Fitting an antibody to the bacterial UPF0122 protein C819_02534

The site on the bacterial UPF0122 protein C819_02534 posed a problem of mixed chemistry. Its helices and loops interleaved acidic, basic and nonpolar side chains, so an antibody had to cover greasy surface without burying unpaired charges. All structures and outcomes here were computed, with binding judged from modelled interfaces rather than measured.

Target sequence: MEKIVEQGFLYDFYGELLTEHQKKIYEDVVYNDYSLTEIARENGISRQGVHDLVRRCNHILLEYENKLHLVERFMKVKENVSQIEKLSENMEITREELAEKVRVLSRQILEEL

Starting antibody Fv: VH: EVQLVESGGGLVQPGGSLRLSCAASEFFSDDHSFSWVRQAPGKGLEWVSVINSQGRTGYADSVKGRFTISRDSSKNTLYLQMNSLRAEDTAVYYCARASLFLDLEYWGQGTLVTVSS VL: DIQMTQPPSPLFASVGDRVTITCRASQSIINKVAWYQQKPGKAPKLLIYKASKLRSGVPSRFSGSGSETEFTLTISSLQPDDFATYYCQQSMDDPLTFGQGTKVEIK

In silico complex, binder last:
């Protein structure tokens, strides 16, 4: 699921804002590839209980992202840097074209920092 | 600019199979999530399937067990294998590239699949 | 599944009108909503993400607002190019779901 990739970034930036119990279960979902059924079994709770805890964690992490935008800014910078890297490998563009494209991408990166 | 082009649609009988392809013009890397979205004639949009940047897949309940999403990074191509087709699968099928936030930023023009006797 | 509900189509408007399209989620999705524009025979086009963020290249007459369960797309001054069908979509939970669409037609 694409949610696991998004959840990994959200957890990387904001995971310290969760309780230790929430972190453990969330890490099992995101990093350790456990099913909700497996997590429920290991923790002695219902599958619905795990689902509700994960939804609550998602809500907490998304609230911080909606205020701070750190994941979005990181991804915009990463995409712009990747484009600069690909431009440096392109032997078909002129030096003037390369300079202009790198200038635009660099300015976009600075706008996010 | 990312361009996505679907192909492989056509007329097929119920119970038949089709394989849809989606070719990307620029960056079809394993770092992006891709979805198939369909639209029946005169109807709204329905999400069908996703493959994420880590290769995990998801399916709508209506297609689970019949459709398989996959990709071939060496060919910059996304696939949808559709088996056991039904009349209700008749639709235009779009491929789309999602942002990290699951918004569908880039769409192909679609390919029509018609399931009819 | 999270249901996304849009008002019945069509919505009739004239060039220059302020047009507001609503979308309601069956449960809180915070701001995990996107808006798409689709014209006949064309693929959808992303306009707004995160409820209110305008995609690069989209005219500033488009705006989005709302949170939790109620969301709106606003066109401040309708242009001839804006007659189309508009869909909201939630990305809070799988499966991703769309509203039924709201078609904006000439009055």
């Amino acid at each position: 699921m694409e949610k696991i990739v998004e959840q990994g970034f959200l957890y990387d930036f904001y995971g310290e804002l969760l309780t230790e119990h929430q972190k453990k279960i969330y890490e099992d979902v995101v990093y350790n590839d456990y099913s909700l059924t497996e997590i429920a079994r290991e923790n002695g709770i219902s599958r619905q209980g795990v689902h509700d805890l994960v939804r609550r964690c998602n809500h907490i992490l998304l609230e911080y992202e909606n205020k701070l935008h750190l994941v979005e800014r990181f991804m915009k910078v990463k995409e712009n840097v990747s484009q600069i890297e690909k431009l440096s490998e392109n032997m078909e563009i002129t030096r003037e074209e390369l300079a202009e494209k790198v200038r635009v991408l660099s300015r976009q990166i600075l706008e996010e920092l | 600019e990312v361009q996505l082009v679907e192909s492989g649609g056509g007329l097929v009988q119920p119970g038949g199979s089709l394989r849809l392809s989606c070719a990307a013009s620029e960056f079809f890397s394993d770092d992006h999530s891709f979805s198939w979205v369909r639209q029946a004639p005169g109807k709204g949009l329905e999400w069908v399937s996703v493959i994420n940047s880590q290769g995990r897949t998801g399916y709508a309940d209506s297609v689970k067990g019949r459709f398989t999403i996959s990709r071939d990074s060496s060919k910059n191509t996304l696939y949808l294998q559709m088996n056991s087709l039904r009349a209700e699968d008749t639709a235009v099928y779009y491929c789309a590239r999602a942002s990290l936030f699951l918004d569908l930023e880039y769409w192909g023009q679609g390919t029509l699949v018609t399931v009819s006797s | 599944d999270i249901q996304m509900t849009q008002p019945p189509s069509p919505l009739f408007a004239s060039v220059g009108d302020r047009v507001t399209i609503t979308c309601r989620a069956s449960q809180s999705i915070i701001n995990k909503v996107a808006w798409y524009q689709q014209k006949p025979g064309k693929a959808p086009k992303l306009l707004i993400y995160k409820a209110s963020k305008l995609r690069s290249g989209v005219p500033s007459r488009f705006s989005g607002s709302g949170s939790e369960t109620e969301f709106t797309l606003t066109i401040s001054s309708l242009q001839p190019d804006d007659f189309a069908t508009y869909y909201c979509q939630q990305s809070m939970d799988d499966p991703l779901t769309f509203g039924q669409g709201t078609k904006v037609e000439i009055k």

Antibody residues are marked HC (heavy chain) or LC (light chain) and numbered sequentially along each chain; unmarked residues belong to the target. Each variant was built on and compared with the template, the best design so far.

The first variant changed HC Phe101 to Leu and LC Tyr49 to Pro. The CDR-H3 phenylalanine had packed against Glu6, Val71 and Glu72, and the framework tyrosine had hydrogen-bonded to Glu72. The pair was predicted to be damaging, and no reliable pose emerged. Lost aromatic surface or a proline-distorted framework could have been responsible.

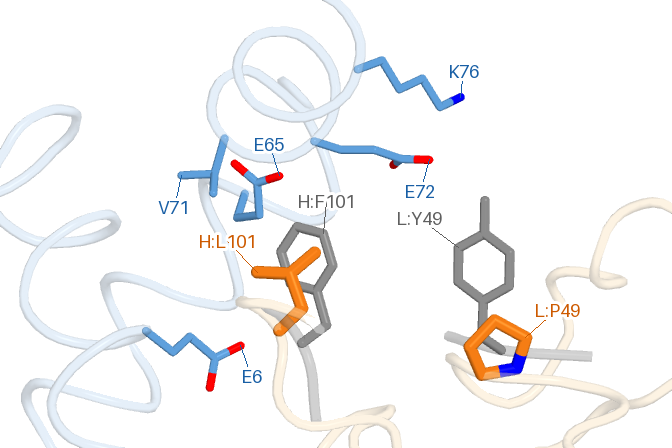
HC Phe101 to Leu and LC Tyr49 to Pro near Glu6, Val71 and Glu72, with old side chains gray, new ones orange and target residues blue. The close-ups each come from a single predicted structure, whose polar contacts are dashed; the text counts only contacts that most of the models share.

Next came HC Phe27 to Leu and HC Asn52 to Leu. The former had grazed Lys86, while the latter, in CDR-H2, had hydrogen-bonded to the Met1 backbone and touched Glu2. This variant was inferior by the score and could not be placed confidently. Leucine cannot replace an amide's hydrogen bond, though either mutation may have been the cause.

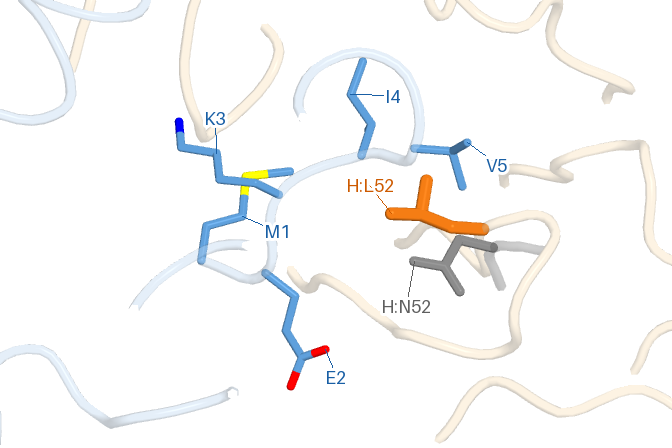
HC Asn52 to Leu beside target residues Met1 to Val5.

Another variant combined HC Asp31 to Asn, HC Leu100 to Val, LC Lys32 to Ser and LC Asp93 to Glu. HC Asp31 had lacked a steady contact, and HC Leu100 had covered Val5, Glu6, Phe9 and Met75. LC Lys32 had paired with Glu6, and LC Asp93 with Lys3 and Arg55. The set was predicted to be advantageous and became the template. HC Asn31 now packed against Met75 and Lys78, and HC Ser29 hydrogen-bonded to Glu79. The valine gave up Val5, the new serine lost the Glu6 salt bridge, and the glutamate kept only Arg55. Removing a negative charge near Glu79 may have let CDR-H1 approach, but no mutation was isolated.

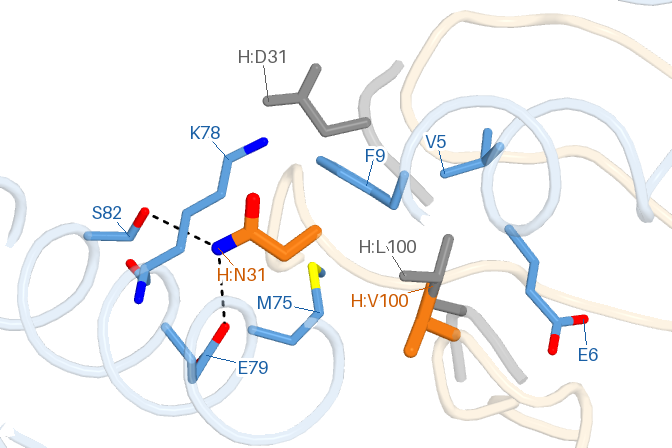
HC Leu100 to Val and HC Asp31 to Asn near Glu6, Phe9, Met75 and Lys78.

LC Ser28 to Arg altered a CDR-L1 residue whose backbone had hydrogen-bonded to Arg55. It was predicted to be tolerated, leaving the template unchanged. The pose shifted and the arginine only brushed His59. New contacts elsewhere, including a hydrogen bond from HC Asn31 to Lys78, may have offset the losses.

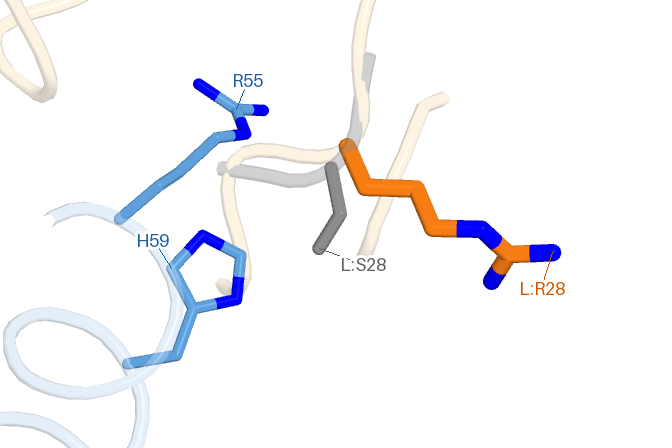
LC Ser28 to Arg beside Arg55 and His59.

HC Phe28 to Ile was then joined with LC Ile30 to Val, LC Lys53 to Asn and LC Asp94 to Leu. The phenylalanine had skimmed Lys86, and the aspartate Met1 and Glu2; the isoleucine had rested on His59 and Leu62, and the lysine had paired with Glu72. The score was about level, so none was kept. The valine lost Leu62, the leucine grazed Glu2, and the other two made no steady contact. The LC Lys53 salt bridge thus seemed dispensable here.

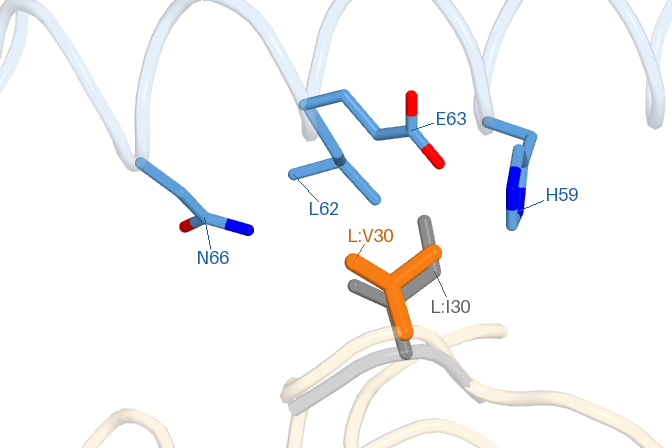
LC Ile30 to Val near His59 and Leu62.

HC Asn31 to Thr and HC Val100 to Ala trimmed the residues lying against Met75 and Lys78, and against Glu6, Phe9 and Met75, respectively. The predictions tolerated both together, without a gain worth keeping. Threonine retained Lys78, alanine retained Glu6 and Met75, and HC Ser53 gained a hydrogen bond to Glu6. Neither position appeared to need bulk.

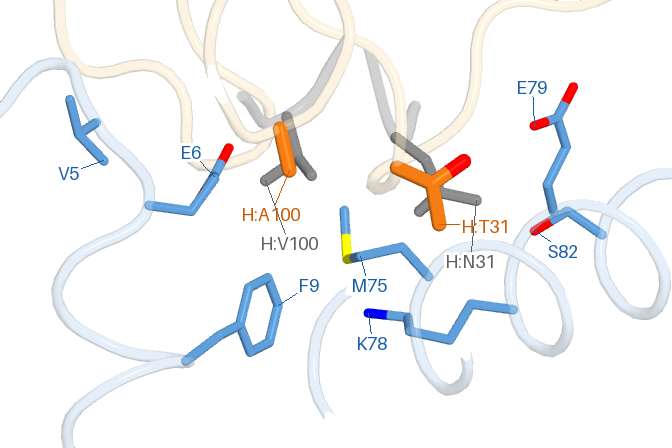
HC Val100 to Ala and HC Asn31 to Thr near Glu6, Phe9, Met75 and Lys78.

The following variant carried HC Gln54 to Tyr, HC Arg56 to Val, LC Ile30 to Tyr and LC Lys53 to Arg. The old residues had, in order, grazed Val5, packed against Ile4, covered His59 and Leu62, and paired with Glu72. It proved inferior by the score, with no trustworthy pose. A tyrosine might have crowded the helix at Leu62, but there were no contacts to confirm this.

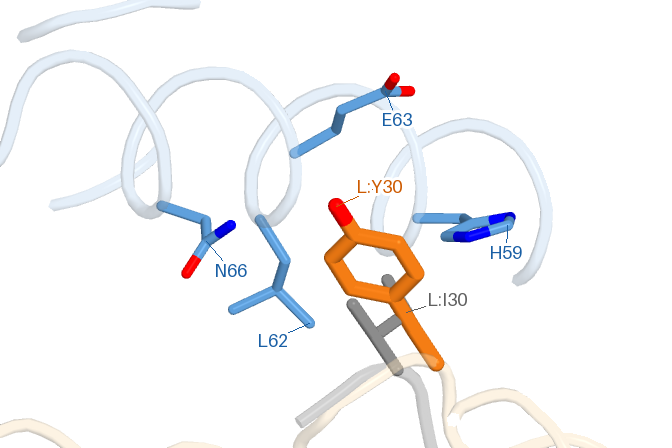
LC Ile30 to Tyr near His59, Leu62, Glu63 and Asn66.

HC Gln54 to Arg and LC Ser32 to Gln replaced residues making only glancing contact with Val5 and Leu62, respectively. This pair was superior by the score and was carried forward. The glutamine packed against Leu62, while the arginine just reached Asp12 and Tyr31. HC Asn31 gained a hydrogen bond to Lys78, though HC Ser29 lost its bond to Glu79. Fuller packing and a positive charge near acidic residues were both plausible contributors.

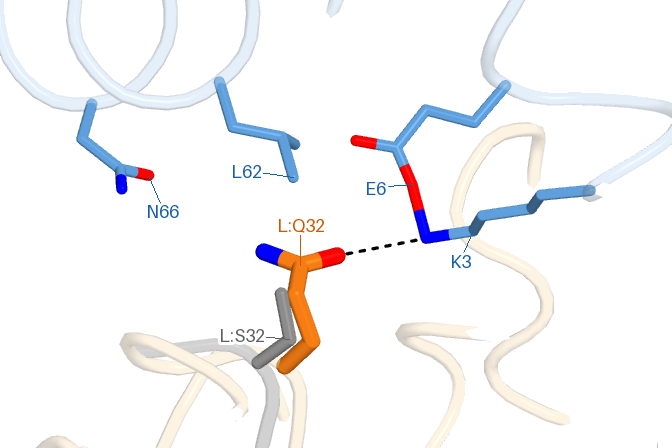
LC Ser32 to Gln near Glu6, Leu62 and Asn66.

HC His32 to Tyr enlarged a CDR-H1 residue at the fringe of Glu79. The change was predicted to be neutral and was not adopted. Tyrosine hydrogen-bonded to Glu79, perhaps earning little because an exposed bond competes with water.

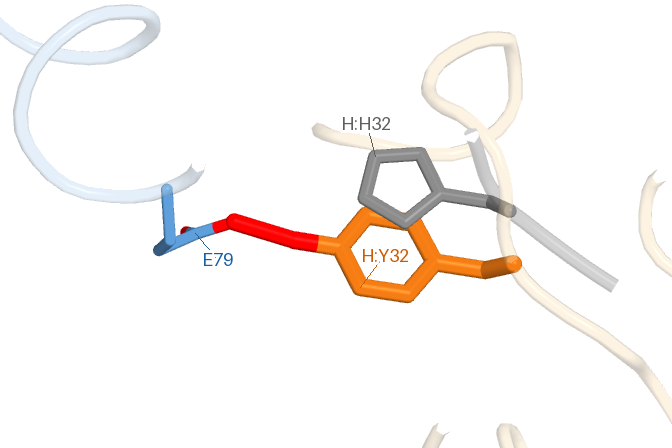
HC His32 to Tyr beside Glu79.

A further variant made HC Phe27 to Met, HC Arg56 to Thr, HC Leu102 to Tyr and LC Asp94 to Glu. The phenylalanine had grazed Lys86, the arginine had paired with Glu2 and Asp33, the leucine had packed against Val5, and the aspartate had skimmed Met1 to Ile4. The set was predicted to be tolerated, and the template stood. Methionine and threonine made no steady contact. Tyrosine and glutamate both packed against Ile4, with the tyrosine also hydrogen-bonding to its backbone. These gains may have balanced the lost salt bridges and the glutamate's nearness to Glu2.

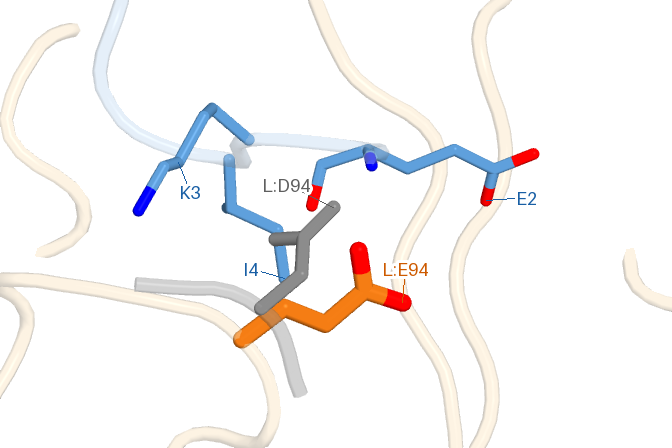
LC Asp94 to Glu near Glu2, Lys3 and Ile4.

HC Ser53 to Phe put a ring where a small CDR-H2 side chain had scarcely reached Phe9. This single mutation was predicted to be advantageous and entered the template. The ring packed against Glu6 and Phe9, probably burying nonpolar surface that serine had left open. CDR-H1 also engaged more closely, with HC Ser29 hydrogen-bonding to Glu79 and HC Asn31 to the Lys78 backbone, although HC Arg56 lost its salt bridge to Asp33.

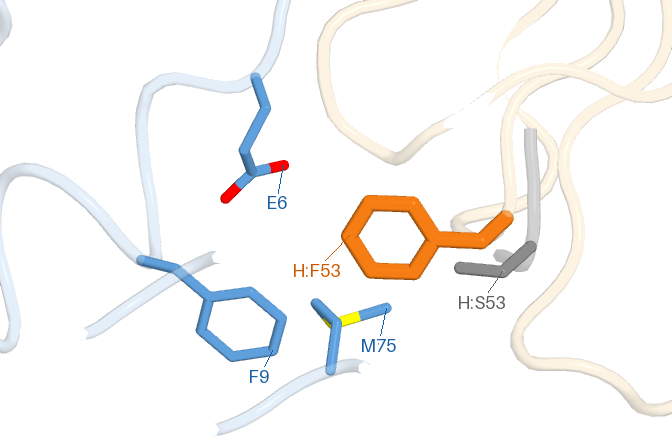
HC Ser53 to Phe near Glu6, Phe9 and Met75, with the earlier antibody overlaid on the variant's pose.

HC Asn31 to Tyr replaced an amide that now hydrogen-bonded to Ser82 and to both the side chain and backbone of Lys78. The result was inferior by the score. Tyrosine packed against Met75 and Lys78 and kept one bond to the lysine, but the other two vanished. HC Ser29 also let go of Glu79, which paired with HC Arg97 instead. Since threonine had been tolerated in an earlier combination, this spot probably suited a compact polar residue.

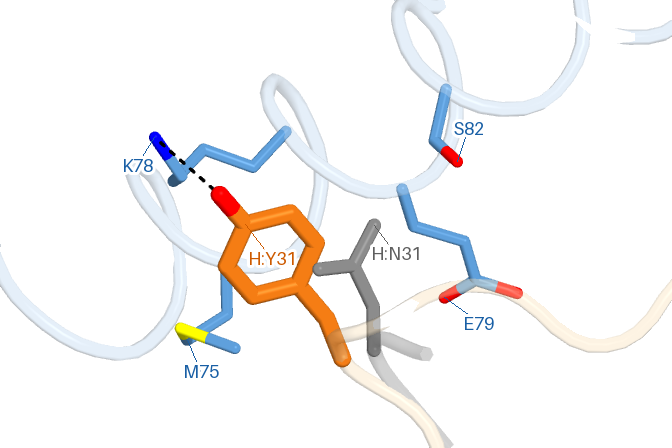
HC Asn31 to Tyr near Met75, Lys78, Glu79 and Ser82.

LC Ile30 to Val, at the contact with His59 and Leu62, returned alongside LC Glu93 to Leu, at a CDR-L3 position now grazing Val5. The combination was predicted to be damaging. Valine kept both partners, and leucine lay against Glu2. The earlier tolerance of valine cast some suspicion on the leucine, but the contacts gave no clear explanation.

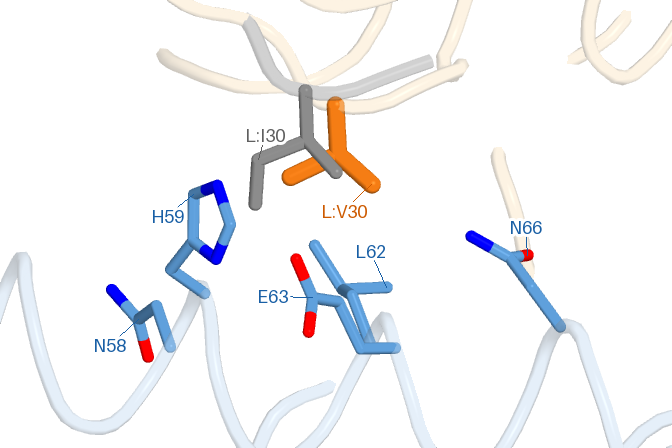
LC Ile30 to Val near Asn58, His59 and Leu62.

HC His32 to Tyr was retried now that the histidine both packed against and hydrogen-bonded to Glu79. The score stayed about the same, and histidine remained. Tyrosine reproduced both contacts, suggesting that either polar ring served.

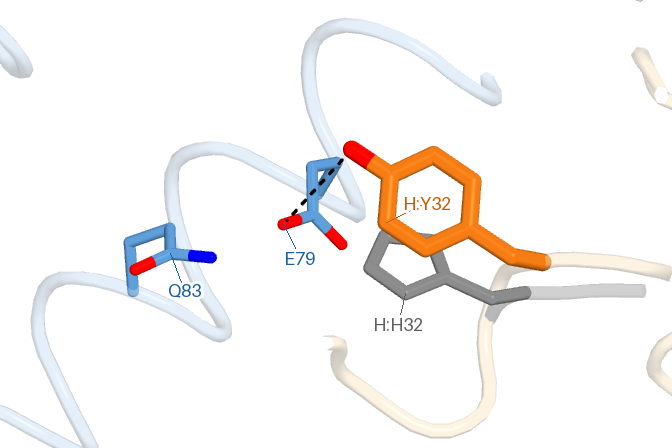
HC His32 to Tyr beside Glu79 and Gln83.

LC Glu93 to Gly and LC Leu96 to Arg changed CDR-L3 residues that had brushed Val5 and packed against Ile4, respectively. The variant was predicted to be severely damaging and yielded no dependable pose. Arginine may have forced a charge into a nonpolar contact, and glycine may have loosened the loop; their effects could not be separated.

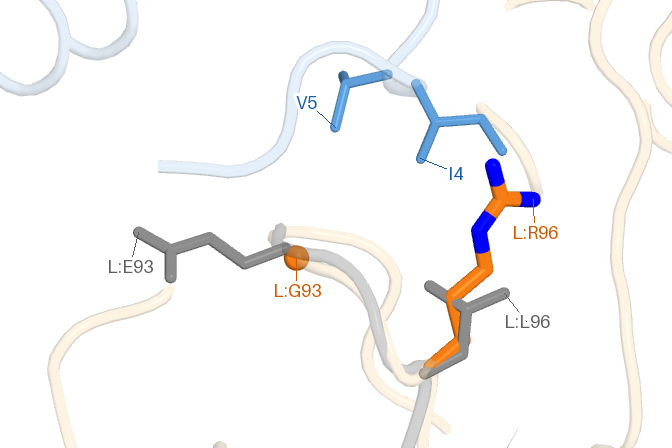
LC Glu93 to Gly and LC Leu96 to Arg near Ile4 and Val5.

The best design overall was the template completed by HC Ser53 to Phe. It also carried HC Asn31, HC Arg54, HC Val100, LC Gln32 and LC Glu93. It was far superior to the start by the score, although its modelled interface was only moderately confident.

Final antibody Fv: VH: EVQLVESGGGLVQPGGSLRLSCAASEFFSDNHSFSWVRQAPGKGLEWVSVINFRGRTGYADSVKGRFTISRDSSKNTLYLQMNSLRAEDTAVYYCARASVFLDLEYWGQGTLVTVSS VL: DIQMTQPPSPLFASVGDRVTITCRASQSIINQVAWYQQKPGKAPKLLIYKASKLRSGVPSRFSGSGSETEFTLTISSLQPDDFATYYCQQSMEDPLTFGQGTKVEIK

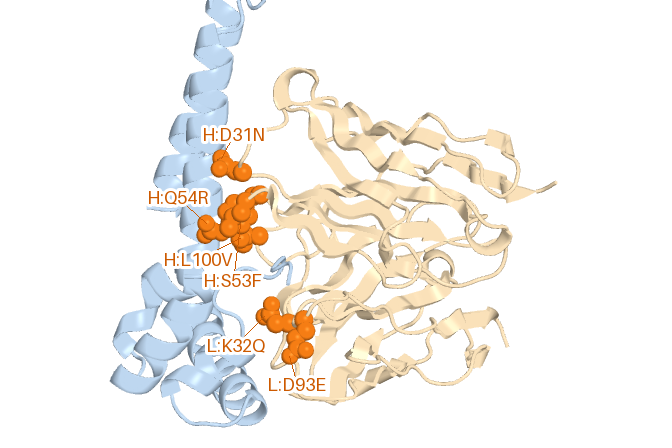
The whole final complex, with the target pale blue, the antibody pale orange and side chains that differ from the start as orange spheres.

The predictions favored nonpolar cover for the target's exposed hydrophobic residues. An aromatic ring at HC position 53, against Glu6 and Phe9, was the only gain traced to a single mutation. HC Val100 met Met75, HC Phe101 met Leu10 and Val71, and HC Trp47, HC Val50, HC Leu102 and LC Leu96 surrounded Ile4. LC Ile30, LC Gln32 and LC Met92 covered Leu62.

Around these patches, the models favored polar partners: a compact amide at HC position 31 for Lys78 and Ser82, HC Ser29 and a polar ring at HC position 32 for Glu79, and HC Asn52 for the Ile4 backbone. HC Arg54 paired with Glu6, and LC Lys50 and LC Lys53 with Glu72, though individual salt bridges often seemed expendable. The clearest thing to avoid was a bulky ring at HC position 31. With less certainty, because the mutations came in groups, the predictions also disfavored shrinking HC Phe101, placing proline at LC position 49, making HC position 52 nonpolar, introducing tyrosine at LC position 30, putting leucine or glycine at LC position 93, and replacing LC Leu96 with arginine.